# Designing a minibinder against a copper-binding protein from Aliamphritea

How does a small protein grip a surface made mostly of loops, where oily side chains lie beside acidic and polar ones? Covering the oily groups is generally favorable, but polar groups that lose their water need new partners. This is the problem posed by our target, a plastocyanin/azurin family copper-binding protein from Aliamphritea.

Target sequence: MPGKTELSKQVVNNQLPDISRRNWLFRVMQLGGALALPVPLVSLAAQQYKVSIQSFAFVPAQLKVAPGDQITWFNEDIVPHTATAKDHSWDTGIIEPGQQVTVQIPAGAGAEYYCLYHPMMLGSIS

Starting binder, 65 residues: QLNIKVIYVKKKGKRYYIKIEFRGREYEFRYNKRILKVKYNGRWIPLDRKNEPRLYEIMDKIIRA

All structures and binding outcomes here are computed, and none has been tested by experiment.

The target's site includes hydrophobic Phe56, Ile78, Val79 and Met120, acidic Glu76 and Asp77, and Gln54, Tyr117 and His118, which can all form hydrogen bonds. Each step substitutes residues in the binder and compares the result with the running best, initially the starting design.

## Step 1

What does Glu52 to Pro do in a binder loop?

Prediction: binding is much weaker, and the starting design remains the running best. Glu52 packs against target Val79 and hydrogen-bonds to target His118. Proline does neither and rests on target Pro80, while binder Leu55 also loses Val79. A new hydrogen bond from binder Asn51 to target Tyr117 apparently cannot make up for these losses.

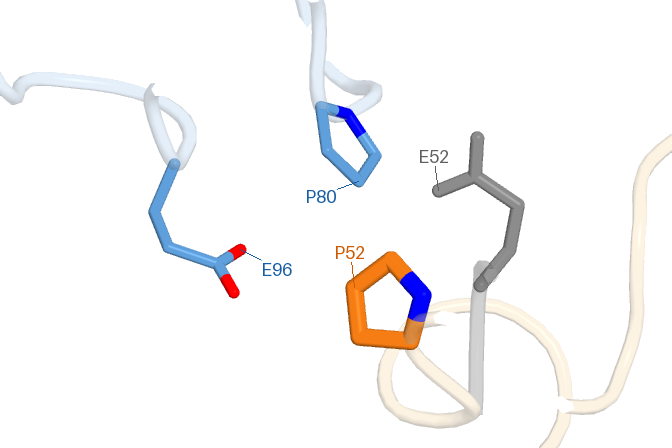
Glu52 to Pro near target Pro80 and Glu96, with the old binder laid onto the new pose, the old side chain gray, the new one orange and target residues blue. Dashes in these pictures mark polar contacts in a single prediction; a bond that most other predictions lack is treated as absent in the text.

## Step 2

How does the binder respond to Leu47 to Val, also in a loop?

Prediction: this substitution is computed to be very unfavorable and is dropped. Leu47 lies against target Phe56. Valine is shorter and branches next to the backbone, so it may fit that spot poorly, but the variant yields no reliable pose in which to check.

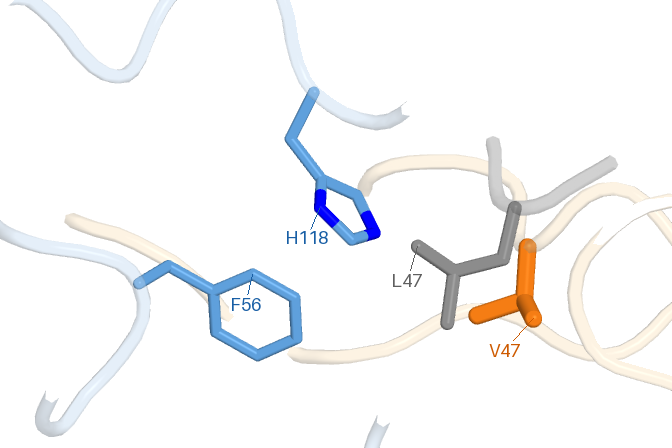
Leu47 to Val, with target Phe56 and His118.

## Step 3

What if the loop takes an aromatic residue, Glu52 to Trp?

Prediction: the variant is predicted to bind far more weakly and is discarded. Its placement on the target is too uncertain to describe contacts. A bulky indole is plausibly a poor stand-in for the flexible carboxylate side chain that reaches target His118.

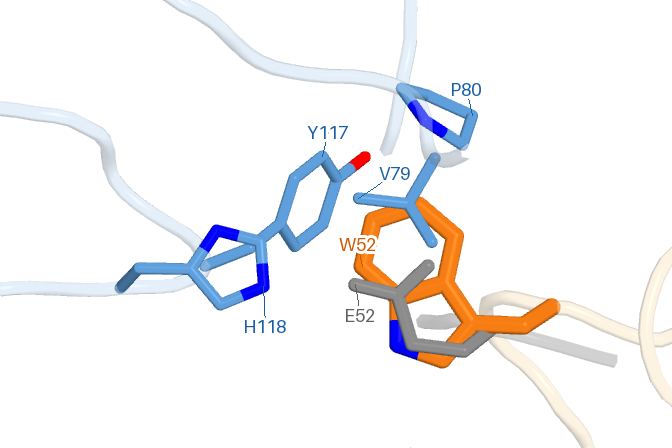
Glu52 to Trp, with target Val79, Pro80, Tyr117 and His118.

## Step 4

Does Leu2 to Ile, in the loop at the binder's N-terminus, make a difference?

Prediction: binding is essentially unchanged, so Leu2 stays. Leucine only grazes target Ile78 and Pro97, whereas isoleucine packs against Ile78. Other binder residues already cover Ile78, which may be why the added contact counts for little.

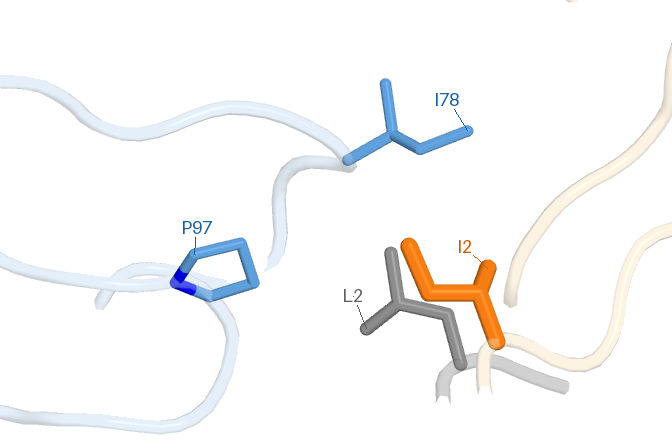
Leu2 to Ile, with target Ile78 and Pro97.

## Step 5

What follows from Phe22 to His in the binder's second strand?

Prediction: the substitution is predicted to weaken binding, and Phe22 is retained. Phenylalanine rests on target Asp77 and Ile78, while histidine keeps only Ile78. Binder Ile4 loses its own contact with Ile78, although binder Tyr27 gains one with target Ser55. The smaller, more polar ring probably makes a poorer cover for Ile78.

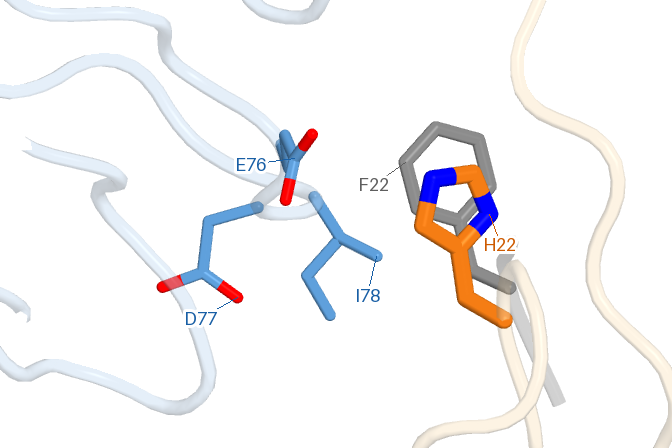
Phe22 to His, with target Glu76, Asp77 and Ile78.

## Step 6

How do Arg25 to Gln, in the third strand, and Leu47 to Ile fare together?

Prediction: the pair is predicted to bind much worse and is not kept. Arg25 packs against and hydrogen-bonds to target Gln54, and forms a salt bridge with target Glu76. Neutral glutamine keeps the Gln54 contacts and adds a hydrogen bond to target Ser55, but gives up the salt bridge. Ile47 still meets target Phe56, though it branches near the backbone as valine does. Either substitution, or both, could be responsible.

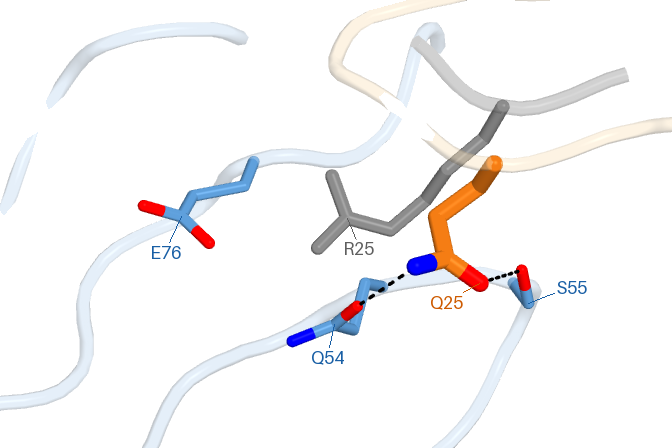
Arg25 to Gln, with target Gln54, Ser55 and Glu76.

## Step 7

What about Arg23 to Asn, in a loop, combined with Arg25 to His?

Prediction: binding stays about level, and the running best is unchanged. Arg23 hardly reaches the target, whereas Asn23 hydrogen-bonds to the backbone of target Glu76. His25 preserves the packing and hydrogen bond with target Gln54 but loses the salt bridge. That bridge therefore seems dispensable here, though the new backbone bond may be compensating.

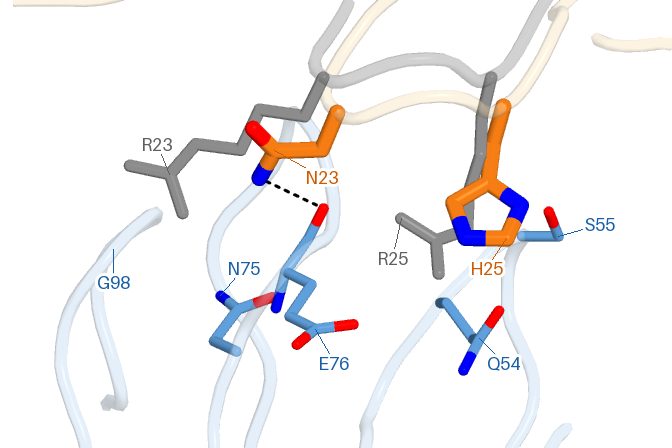
Arg23 to Asn and Arg25 to His, with target Gln54, Ser55, Asn75, Glu76 and Gly98.

## Step 8

What comes of Tyr40 to Ile in the fourth strand, together with Leu55 to Met in the binder's helix?

Prediction: this variant is predicted to bind more tightly and becomes the running best, carrying both substitutions forward. Ile40 packs on target Phe56 and Met120, as tyrosine does, and Met55 takes over leucine's contacts with target Ile78 and Val79. Since the partners are the same, the gain may come from a better fit of a compact isoleucine or a flexible methionine. This step cannot separate the two.

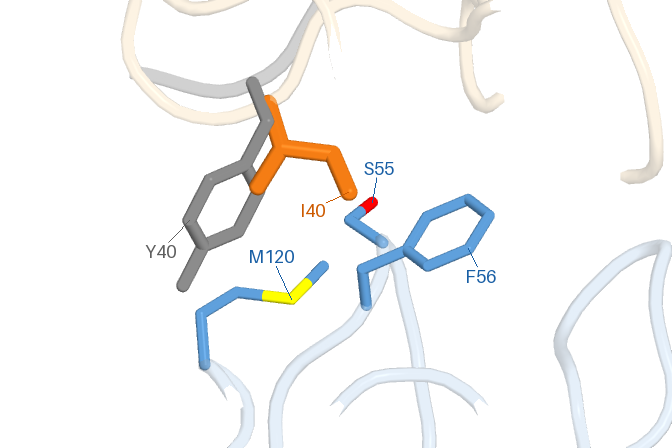
Tyr40 to Ile, with target Ser55, Phe56 and Met120.

## Step 9

How does Asn51 to His play out in a binder loop?

Prediction: there is no appreciable change in binding, and Asn51 remains. Both side chains lean on target Tyr117. Each is polar, with a flat end and modest size, so they may serve equally well against that ring.

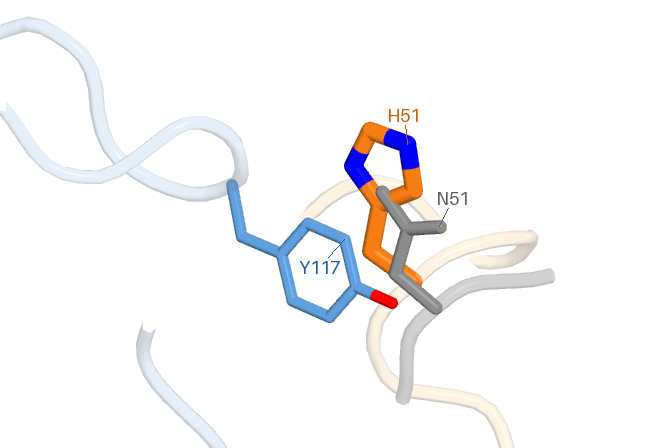
Asn51 to His, with target Tyr117.

## Step 10

What happens with an aliphatic side chain in the same loop, Glu52 to Leu?

Prediction: predicted binding is far weaker, so Glu52 stays. Leucine keeps the packing on target Val79 and adds target Pro80, but cannot hydrogen-bond to target His118. Touching more hydrophobic surface does not appear to repay the loss of that polar partnership.

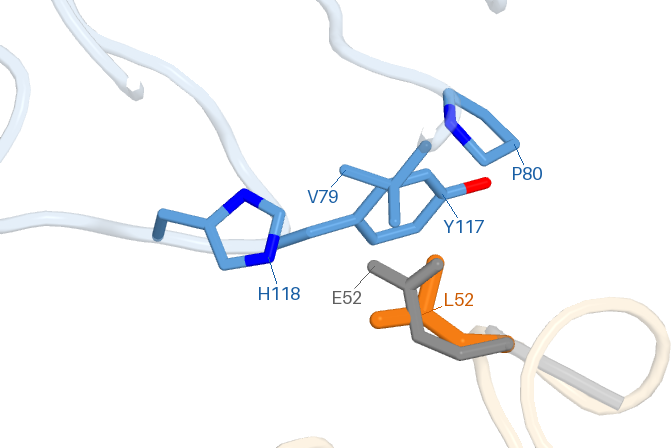
Glu52 to Leu, with target Val79, Pro80, Tyr117 and His118.

## Step 11

What is the effect of Leu47 to Phe?

Prediction: the substitution is computed to be unfavorable and is set aside. In the running best, Leu47 only brushes target Phe56 and His118. Phenylalanine packs on target Phe56 and Val79, but binder Glu52 loses its contact with Val79. The ring may be gaining its place at a neighbor's expense.

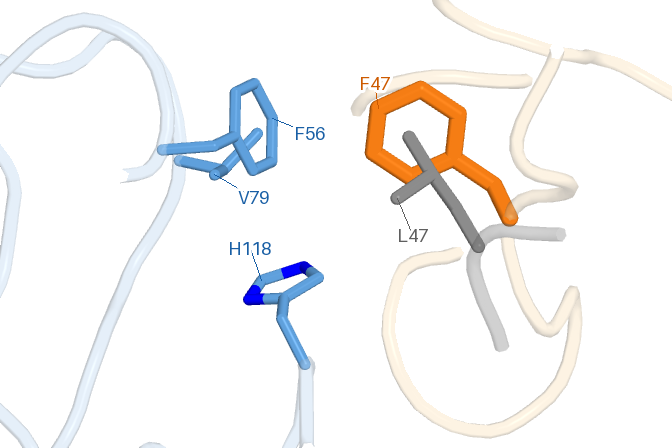
Leu47 to Phe, with target Phe56, Val79 and His118.

## Step 12

Where does Asn51 to Trp leave the design?

Prediction: it is predicted to bind worse, and Asn51 is kept. Tryptophan packs against target Tyr117 just as asparagine does, so the contacts do not explain the decline. With histidine tolerated here, the indole's greater bulk is one possible cause.

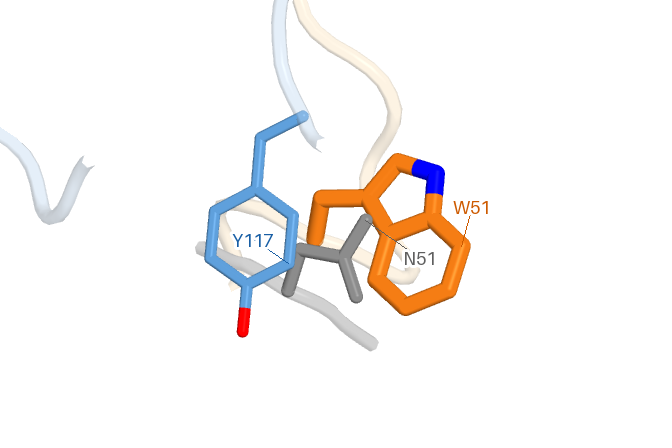
Asn51 to Trp, with target Tyr117.

## Step 13

What results from Val38 to Ala, in the fourth strand, along with Met55 to Ala?

Prediction: the pair is predicted to weaken binding greatly and is dropped. Ala38 still touches target Phe56, but Ala55 loses target Ile78 and scarcely reaches Val79. The binder shifts on the target: its Ile4 and Tyr27 come off Ile78 while its Phe29 moves onto that residue. Removing hydrophobic bulk probably unsettles the fit, though each alanine's share is unknown.

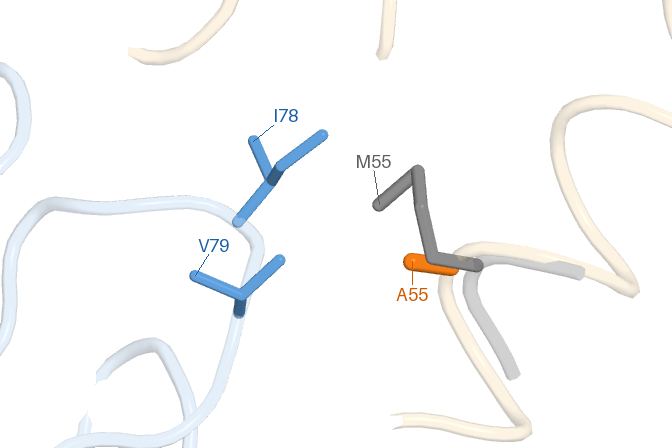
Met55 to Ala, with target Ile78 and Val79.

## Step 14

How does the binder take Tyr27 to Glu, in the third strand, with Ile40 to Ser?

Prediction: binding is much weaker, and neither substitution is kept. Tyr27 spans target Phe56, Asp77 and Ile78 and hydrogen-bonds to Asp77. Glutamate gives this up and puts a negative charge near that aspartate. Ser40 trades packing on target Phe56 and Met120 for a hydrogen bond to the backbone of target Ser55. The salt bridge from binder Arg25 to target Glu76 also disappears. Repulsion and lost packing could both contribute.

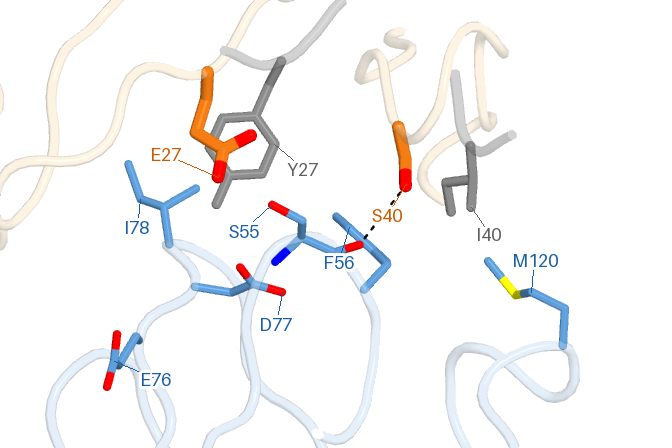
Tyr27 to Glu and Ile40 to Ser, with target Ser55, Phe56, Glu76, Asp77, Ile78 and Met120.

## Step 15

And if Tyr27 to Glu is paired with Met55 to Leu?

Prediction: this variant is predicted to bind far more weakly and is discarded. Leu55 maintains the contacts with target Ile78 and Val79. Glu27 hydrogen-bonds to target Ser55, but again lacks tyrosine's packing and sits near the like charge of target Asp77. Glutamate is common to this step and the previous one, making it the likelier cause, though it is never tested alone.

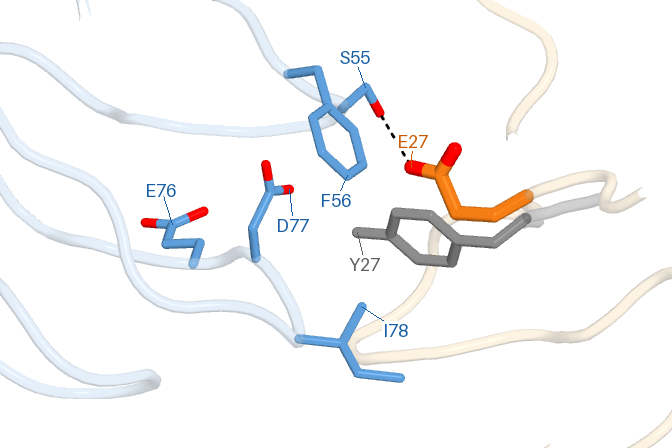
Tyr27 to Glu, with target Ser55, Phe56, Glu76, Asp77 and Ile78.

## Step 16

What does Ile40 to Val do on its own?

Prediction: the substitution is predicted to strengthen binding, and the Val40 design becomes the running best. Valine retains the packing on target Phe56 and Met120 with one carbon fewer, while binder Met55 loses touch with target Val79. The contacts offer no clear explanation, but a compact hydrophobic side chain may let the strand sit more comfortably.

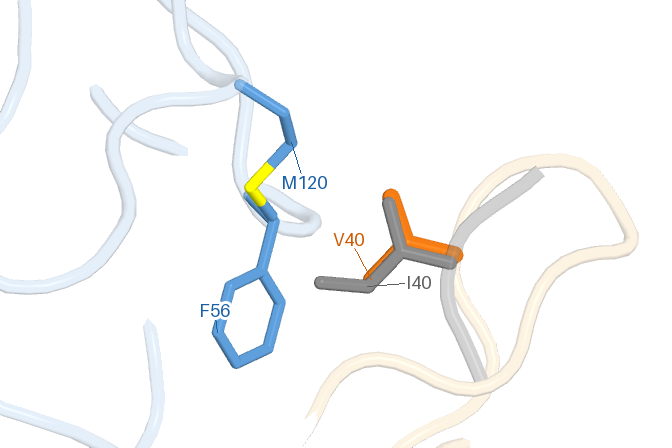
Ile40 to Val, with target Phe56 and Met120.

## Step 17

With Val40 in place, how does Asn51 to His fare?

Prediction: binding is about the same, so Asn51 stays. Histidine again reproduces asparagine's contact with target Tyr117, suggesting that the two are interchangeable in either background.

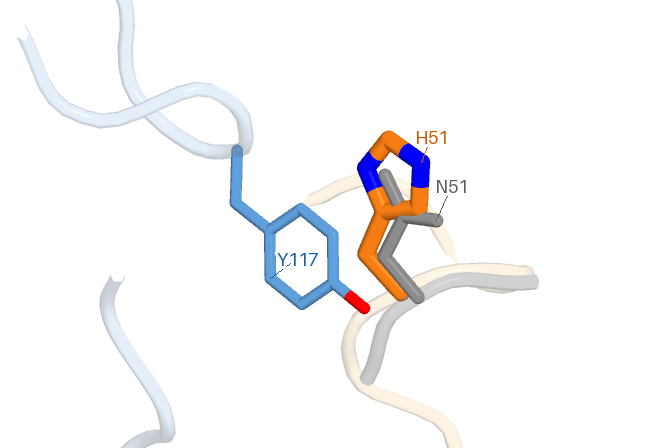
Asn51 to His, with target Tyr117.

## Step 18

What does Glu52 to Val bring to the loop?

Prediction: the variant is predicted to bind more weakly and is not adopted. Valine packs on target Val79, and binder Met55 regains contact there, but the hydrogen bond to target His118 is gone. The decline is milder than with proline, tryptophan or leucine. None of these side chains can accept a hydrogen bond, which points to the value of the carboxylate.

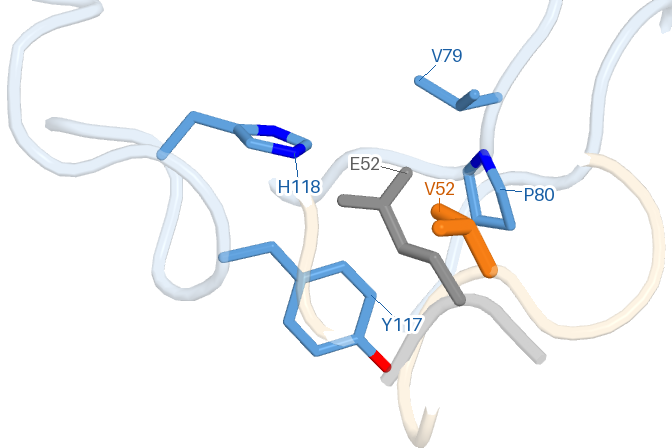
Glu52 to Val, with target Val79, Pro80, Tyr117 and His118.

## The overall best design

The design from step 16 is the overall best. It differs from the start by Tyr40 to Val and Leu55 to Met, has a confidently modelled interface, and is predicted to bind much more tightly.

Final sequence: QLNIKVIYVKKKGKRYYIKIEFRGREYEFRYNKRILKVKVNGRWIPLDRKNEPRMYEIMDKIIRA

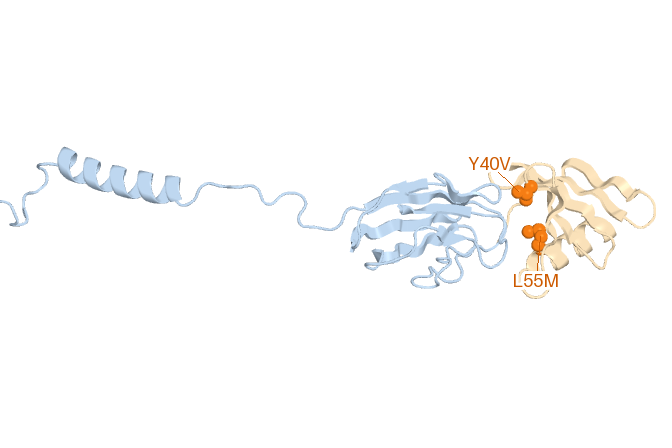
The final complex, with the target pale blue, the binder pale orange and the side chains that differ from the start as orange spheres.

## What this target wants from a binder

The predictions favor closely fitted hydrophobic cover. Target Phe56 and Met120 are served by binder Val38, Val40, Ile45 and Leu47. A small aliphatic residue suits position 40, and leucine does better at 47 than valine or phenylalanine. Target Ile78 is covered by binder Phe22, Tyr27 and Met55, where the predictions favor phenylalanine over histidine at 22 and, from paired substitutions only, tyrosine at 27 and a long hydrophobic side chain at 55.

Among polar contacts, the best supported is binder Glu52 with target His118, since every replacement tried is predicted to weaken binding. Binder Tyr27 supplies a hydrogen bond to target Asp77. Binder position 25 can meet target Gln54 with arginine or, alongside Asn23, histidine, and position 51 accepts asparagine or histidine against target Tyr117.

The predictions argue against a nonpolar residue at binder position 52, tryptophan at 51, paired alanines at 38 and 55, and probably a negative charge facing target Asp77. They favor side chains that fit their partners while preserving neighboring contacts over those that simply touch more of the target.